Student: The target is an ArnR1-like winged helix-turn-helix domain-containing protein, with this sequence: MFKRGGVEKFLLTFIRYNARELPQHKIIDFAGSGSFYQNVEHLKRLGLIEETVCFSEEKGVRVKCVRLTDKGVQVVERLRELRELVFGRPL

The starting minibinder is: PTERDEEEVERILERYARDLLRADEWAERNGGSPRAERAYRRAFRRIVARGAREMRRAKRRMRRRAQ

A model of the two together, with the target as the first chain:
Amino acid sequence: MFKRGGVEKFLLTFIRYNARELPQHKIIDFAGSGSFYQNVEHLKRLGLIEETVCFSEEKGVRVKCVRLTDKGVQVVERLRELRELVFGRPL
Amino acid sequence: PTERDEEEVERILERYARDLLRADEWAERNGGSPRAERAYRRAFRRIVARGAREMRRAKRRMRRRAQ
Repeated sequence: MFKRGGVEKFLLTFIRYNARELPQHKIIDFAGSGSFYQNVEHLKRLGLIEETVCFSEEKGVRVKCVRLTDKGVQVVERLRELRELVFGRPL
Repeated sequence: PTERDEEEVERILERYARDLLRADEWAERNGGSPRAERAYRRAFRRIVARGAREMRRAKRRMRRRAQ
């Protein structure tokens, strides 16, 4: 059975918000906490993301964040390009 | 685009992302030689080509459903 909130939703969050760095809570909200915690260490090990601290406008404070490395940006851009083949560029 | 169109594209992206990550994991474990690097690049190109083919087919199906 296919499970929702896989690694693609983790990475697609960066496309949804058009950002290289996001508060952890936004990824959890979009992809689910299970998907987040199952994938964060693997993606770090592969060198695609880093854990950081950044300001959350929603929370009004600095929070745990996830930032794409240069390699991570390349992967996310390939996903974006593939999606755009079907739906076109947003806006 | 319909809900069916969105679901099809999501499934293609999931497979594509997982295949890319599996190839990267393999390269991390087995890299460090020109032979391993060539094998990685071949696998990467195949994954990219398949993803593009699958998306082009999905687009054609979406267009037909919209008629």

Where do they meet?

Tutor: The binder's two helices cover a mostly helical site. Target L12, L46, V75, L79, L82, V86 and F87 offer hydrophobic surface, alongside charged E8, K9, R78 and R83. None of these binders has been made or assayed, so all structures and outcomes are predictions.

Student: With the start as our working design, what does L13T/E14N/L21M do?

Tutor: The modelled interface deteriorates sharply. In helix 1, binder L13 originally touches target L12, L79, L82 and R83, binder E14 lies by target E8, and binder L21 meets target V7, L43 and L46. The variant has no reliable placement. Threonine may be too small and polar for position 13, but that mutation isn't isolated.

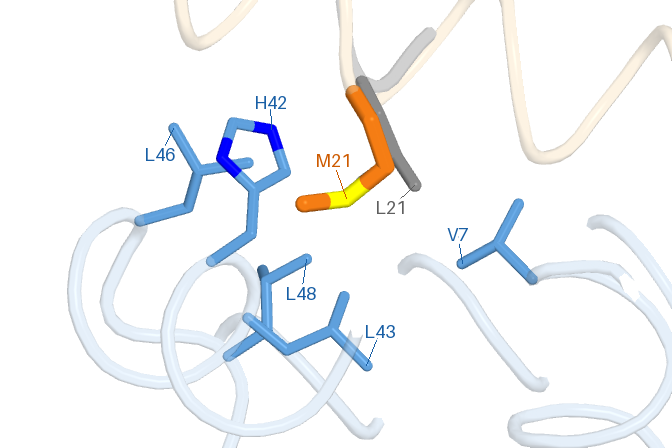
L21M is overlaid on the earlier pose near target V7, L43 and L46, with the old side chain gray, the new orange and target residues blue. Here and below, any dashes link polar atoms that lie close in one sampled model; only those that persist from model to model count as bonds in the text.

Student: And P1A/G51L/K59F?

Tutor: It is predicted to weaken binding greatly. Binder P1 and K59 start against target F87 and V86 respectively, while binder G51 grazes target L82. Added bulk on helix 2 might crowd that surface, though the new arrangement is too uncertain to tell.

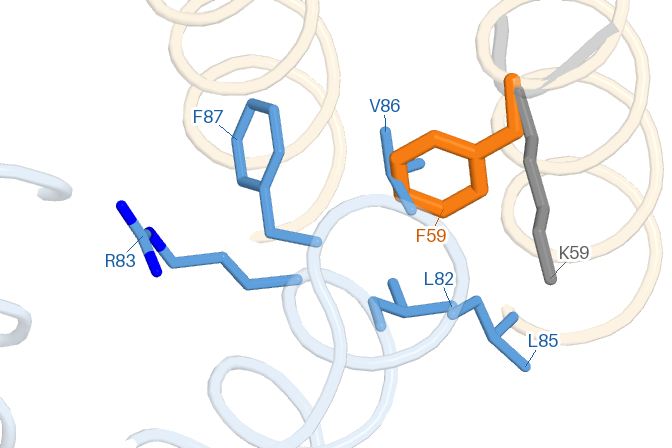
K59F is overlaid on the earlier pose beside target L85, V86 and F87.

Student: What about L13Y/L20V/L21A?

Tutor: This is expected to hurt badly, and no dependable pose emerges. Binder L20 has no stable contact to lose, but L13 and L21 both lie on hydrophobic target residues. Tyrosine may overfill one spot while alanine underfills the other.

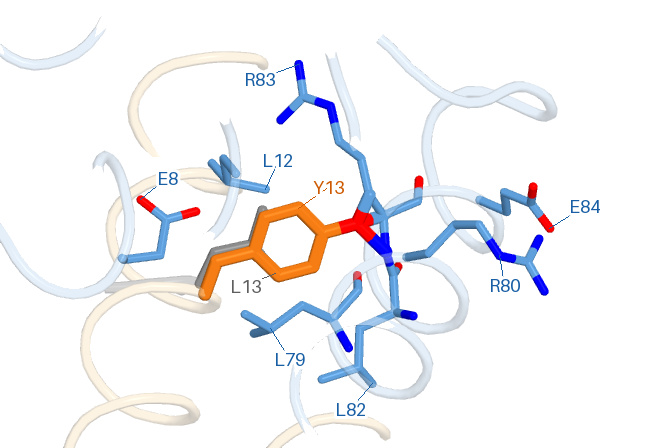
L13Y is shown with target L12, L79, L82 and R83.

Student: What does L20F do alone?

Tutor: The modelled interface improves, and this becomes the working design. Phenylalanine reaches target V75, R78 and L79, probably filling space that leucine leaves open. Binder E14 and R18 also gain salt bridges to target K9 and E8 respectively, though binder L13 loses target L82.

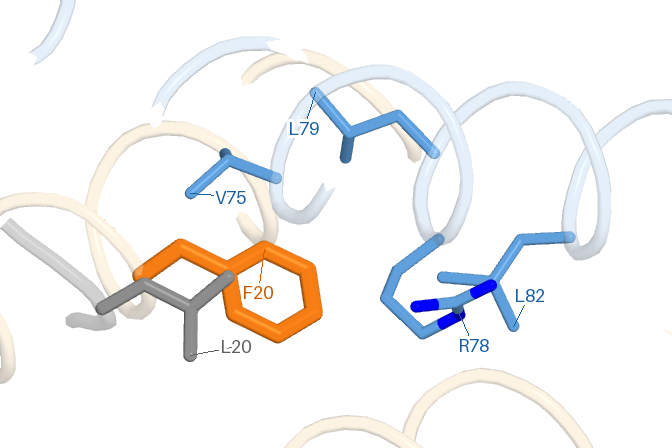
L20F is shown with target V75, R78, L79 and L82.

Student: How does P1M/V9A/E14A fare?

Tutor: It is predicted to weaken binding severely. In the working design, binder P1 touches target F87, binder V9 rests on target R83, V86 and F87, and binder E14 pairs with target K9. The variant cannot be placed reliably, and trimming valine's hydrophobic surface is one possible cause.

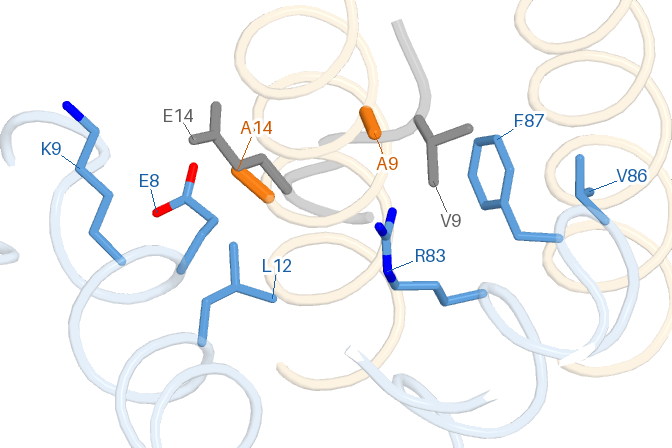
V9A and E14A are shown with target E8, K9, V86 and F87.

Student: And E10D/E25I?

Tutor: The modelled interface deteriorates greatly. The shorter D10 loses the salt bridge to target K9 and only brushes target L12, while I25 keeps the contact with target L46. Binder E14 also loses its bridge, and binder F20 and F44 leave target V75, so the damage may be spread out.

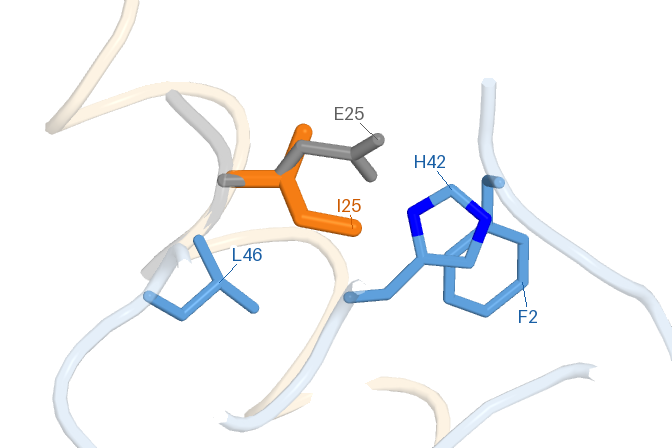
E25I is shown with target F2, H42 and L46.

Student: What happens with A17R?

Tutor: It is expected to hurt a great deal. Binder A17 nestles against target E8 and L79, and with arginine there is no trustworthy pose. The position probably lacks room for a long side chain, even with an opposite charge nearby.

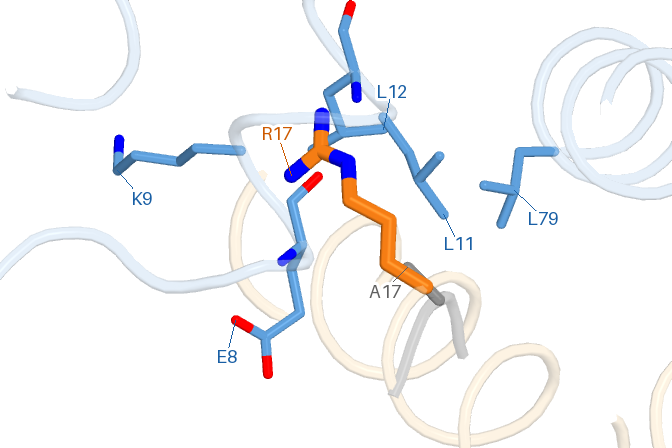
A17R is overlaid on the earlier pose near target E8, L12 and L79.

Student: And D5F/V9F/A52M?

Tutor: Predicted binding weakens sharply. Beforehand, binder D5 and V9 both touch target F87, and binder A52 skims target L82 and L85. All three side chains grow, so crowding is plausible, but their new contacts are unresolved.

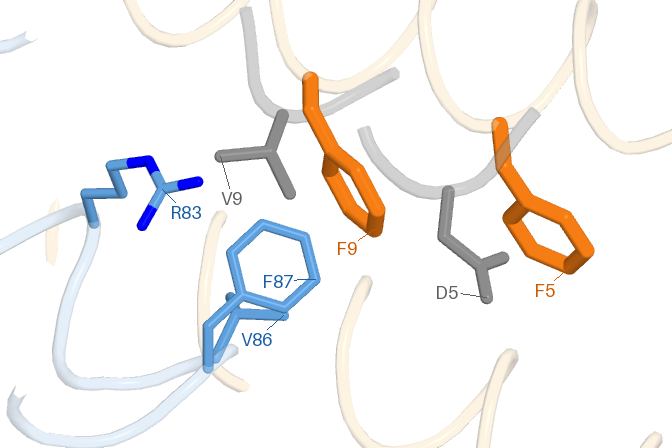
V9F and D5F are overlaid on the earlier pose beside target R83, V86 and F87.

Student: What about the charge reversal K59E?

Tutor: The modelled interface deteriorates drastically, leaving no clear placement. Binder K59 leans on target V86, perhaps through its long hydrocarbon stem, which glutamate would mimic poorly. That contact alone doesn't explain so large an effect.

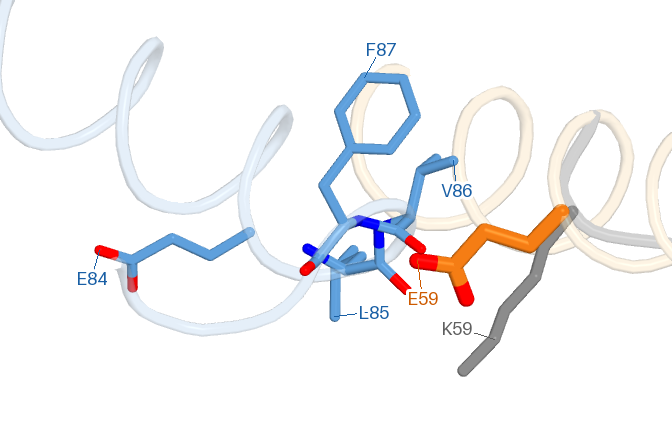
K59E is overlaid on the earlier pose near target E84, L85 and V86.

Student: How about E14A/E28F?

Tutor: This is predicted to strengthen binding, and both mutations enter the working design. F28 keeps the contact with target L46 and adds target R45. A14 still touches target E8, although binder positions 10 and 14 both lose their bridges to target K9. The ring's extra packing could be responsible, as could removing an acid beside target E8.

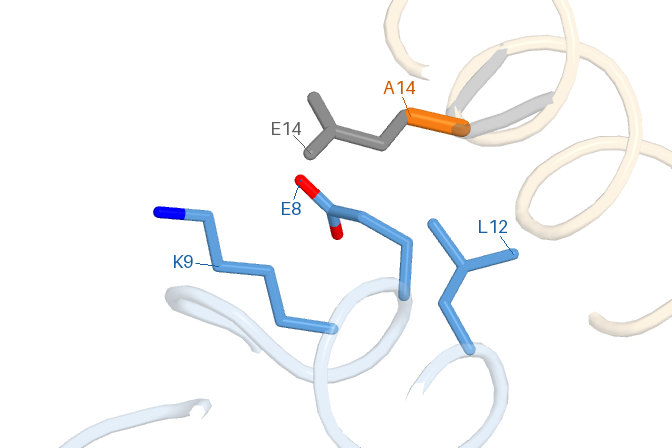
E14A is shown with target E8, K9 and L12.

Student: And E6A?

Tutor: It is expected to hurt. Binder E6 forms a salt bridge with target R83 and lies against target F87, whereas alanine only grazes that ring. Both charge and reach probably contribute, and E6 stays.

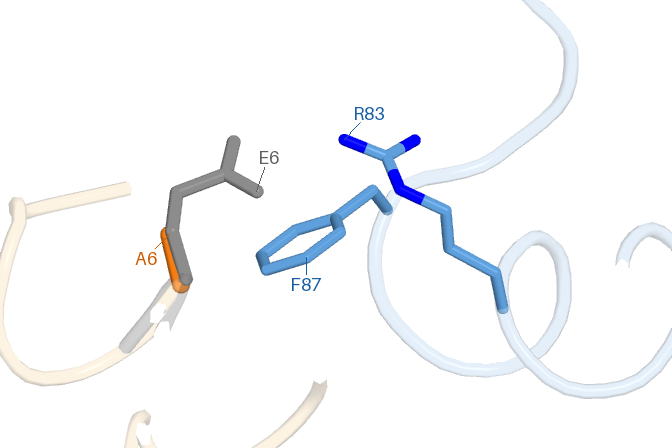
E6A is shown with target R83 and F87.

Student: What does L21I do?

Tutor: It is expected to help, and it is carried forward. Isoleucine keeps leucine's current contacts with target V7 and L11 and adds target F2, while binder E25 gains a hydrogen bond to target H42. The two side chains are the same size, so the gain likely comes from shape.

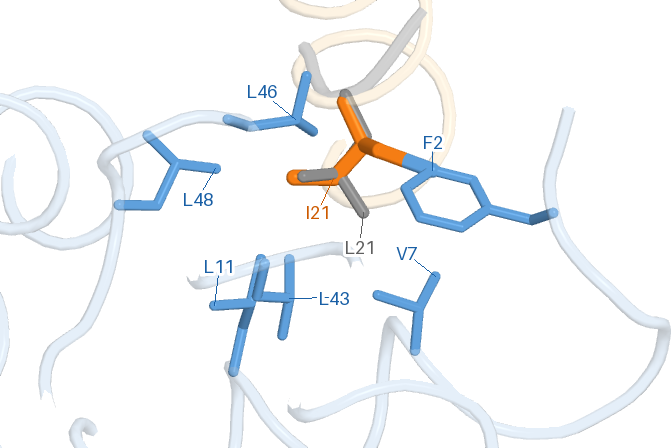
L21I is shown with target F2, V7 and L11.

Student: And A14V/Y16A/D24N?

Tutor: The modelled interface improves, so the working design takes all three. Where D24 only skims the surface, N24 rests on target L48 and hydrogen-bonds to target K71. V14 stays on target E8, and position 16 remains marginal. Binder E10 regains its bridge to target K9, and binder F44 trades target V75 for Q74. The neutral amide may suit this partly hydrophobic spot, but no variant separates the three mutations.

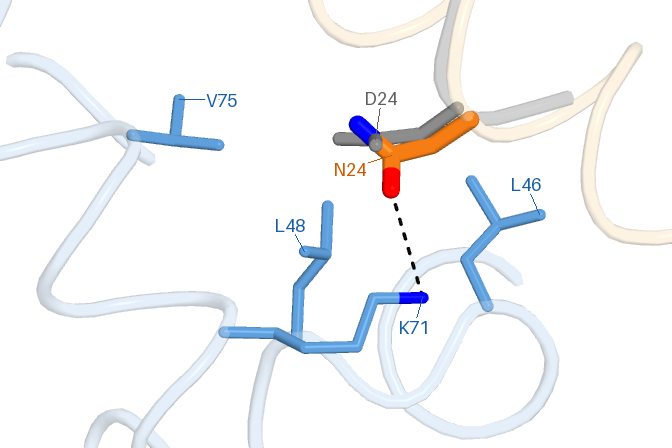
D24N is shown with target L46, L48, K71 and V75.

Student: What about G51N/M55F?

Tutor: It is predicted to weaken binding greatly. Binder M55 spreads over target L82, L85 and V86, with binder G51 just reaching target L82. The variant's pose is uncertain. A rigid ring may fit less well than flexible methionine, or asparagine may intrude on hydrophobic surface.

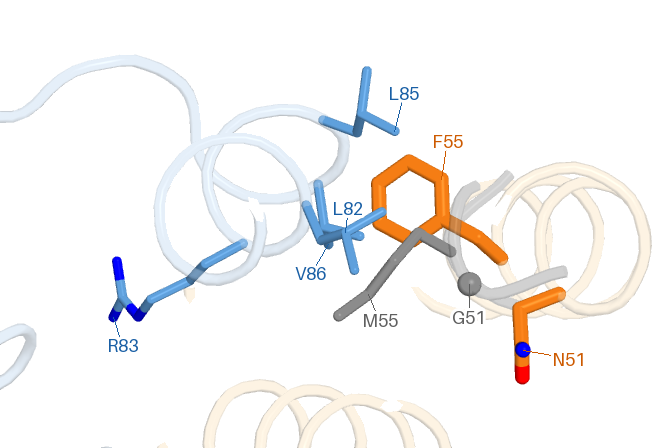
M55F and G51N are overlaid on the earlier pose beside target L82, L85 and V86.

Student: And V14I/M62N?

Tutor: The modelled interface deteriorates severely. I14 still meets target E8, but N62 gives up methionine's hold on target V86 and F87. That lost hydrophobic cover is the likelier cause, though V14I may contribute.

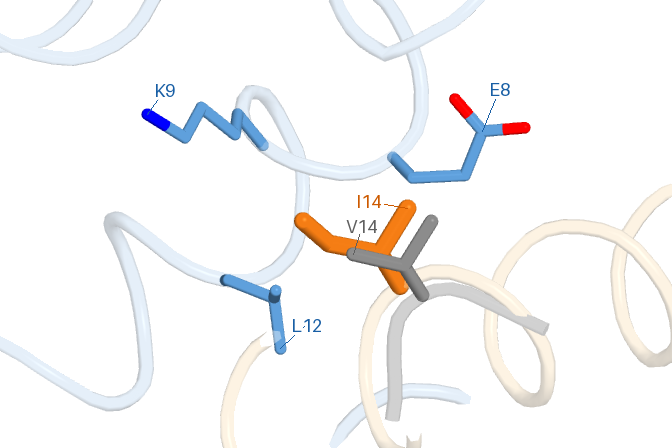
V14I is shown with target E8, K9 and L12.

Student: What does F20W do?

Tutor: It is expected to hurt badly. Tryptophan keeps target V75 but loses target R78 and L79. Since phenylalanine also beats leucine here, the space seems to suit a ring of limited size.

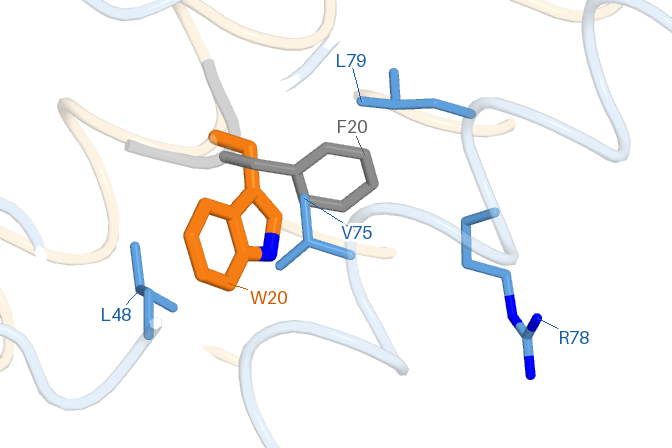
F20W is shown with target L48, V75, R78 and L79.

Student: Which design comes out best overall?

Tutor: The one carrying E14V/Y16A/L20F/L21I/D24N/E28F, whose modelled interface is confidently placed and far better than the start's. Its sequence is: PTERDEEEVERILVRAARDFIRANEWAFRNGGSPRAERAYRRAFRRIVARGAREMRRAKRRMRRRAQ

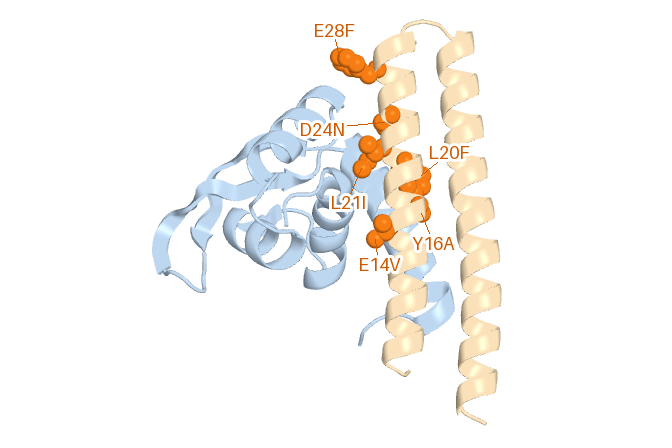
The whole final complex shows the target in pale blue and the binder in pale orange, with side chains that differ from the start as orange spheres.

Student: So what does this target want from a binder?

Tutor: The predictions favor closely fitted hydrophobic side chains. The clearest cases are phenylalanine at binder position 20, against target V75, R78 and L79, isoleucine at 21, against target V7 and L11, and a small residue at 17. Combined mutations also support keeping binder L13 and F28, along with binder V9, M55 and M62 around target V86.

Among polar binder residues, they favor keeping E6 and K59 and, less certainly, asparagine at 24 facing target K71. They argue against arginine at 17, tryptophan at 20, glutamate at 59 and, more tentatively, added bulk or lost hydrophobic cover along target L82 to F87.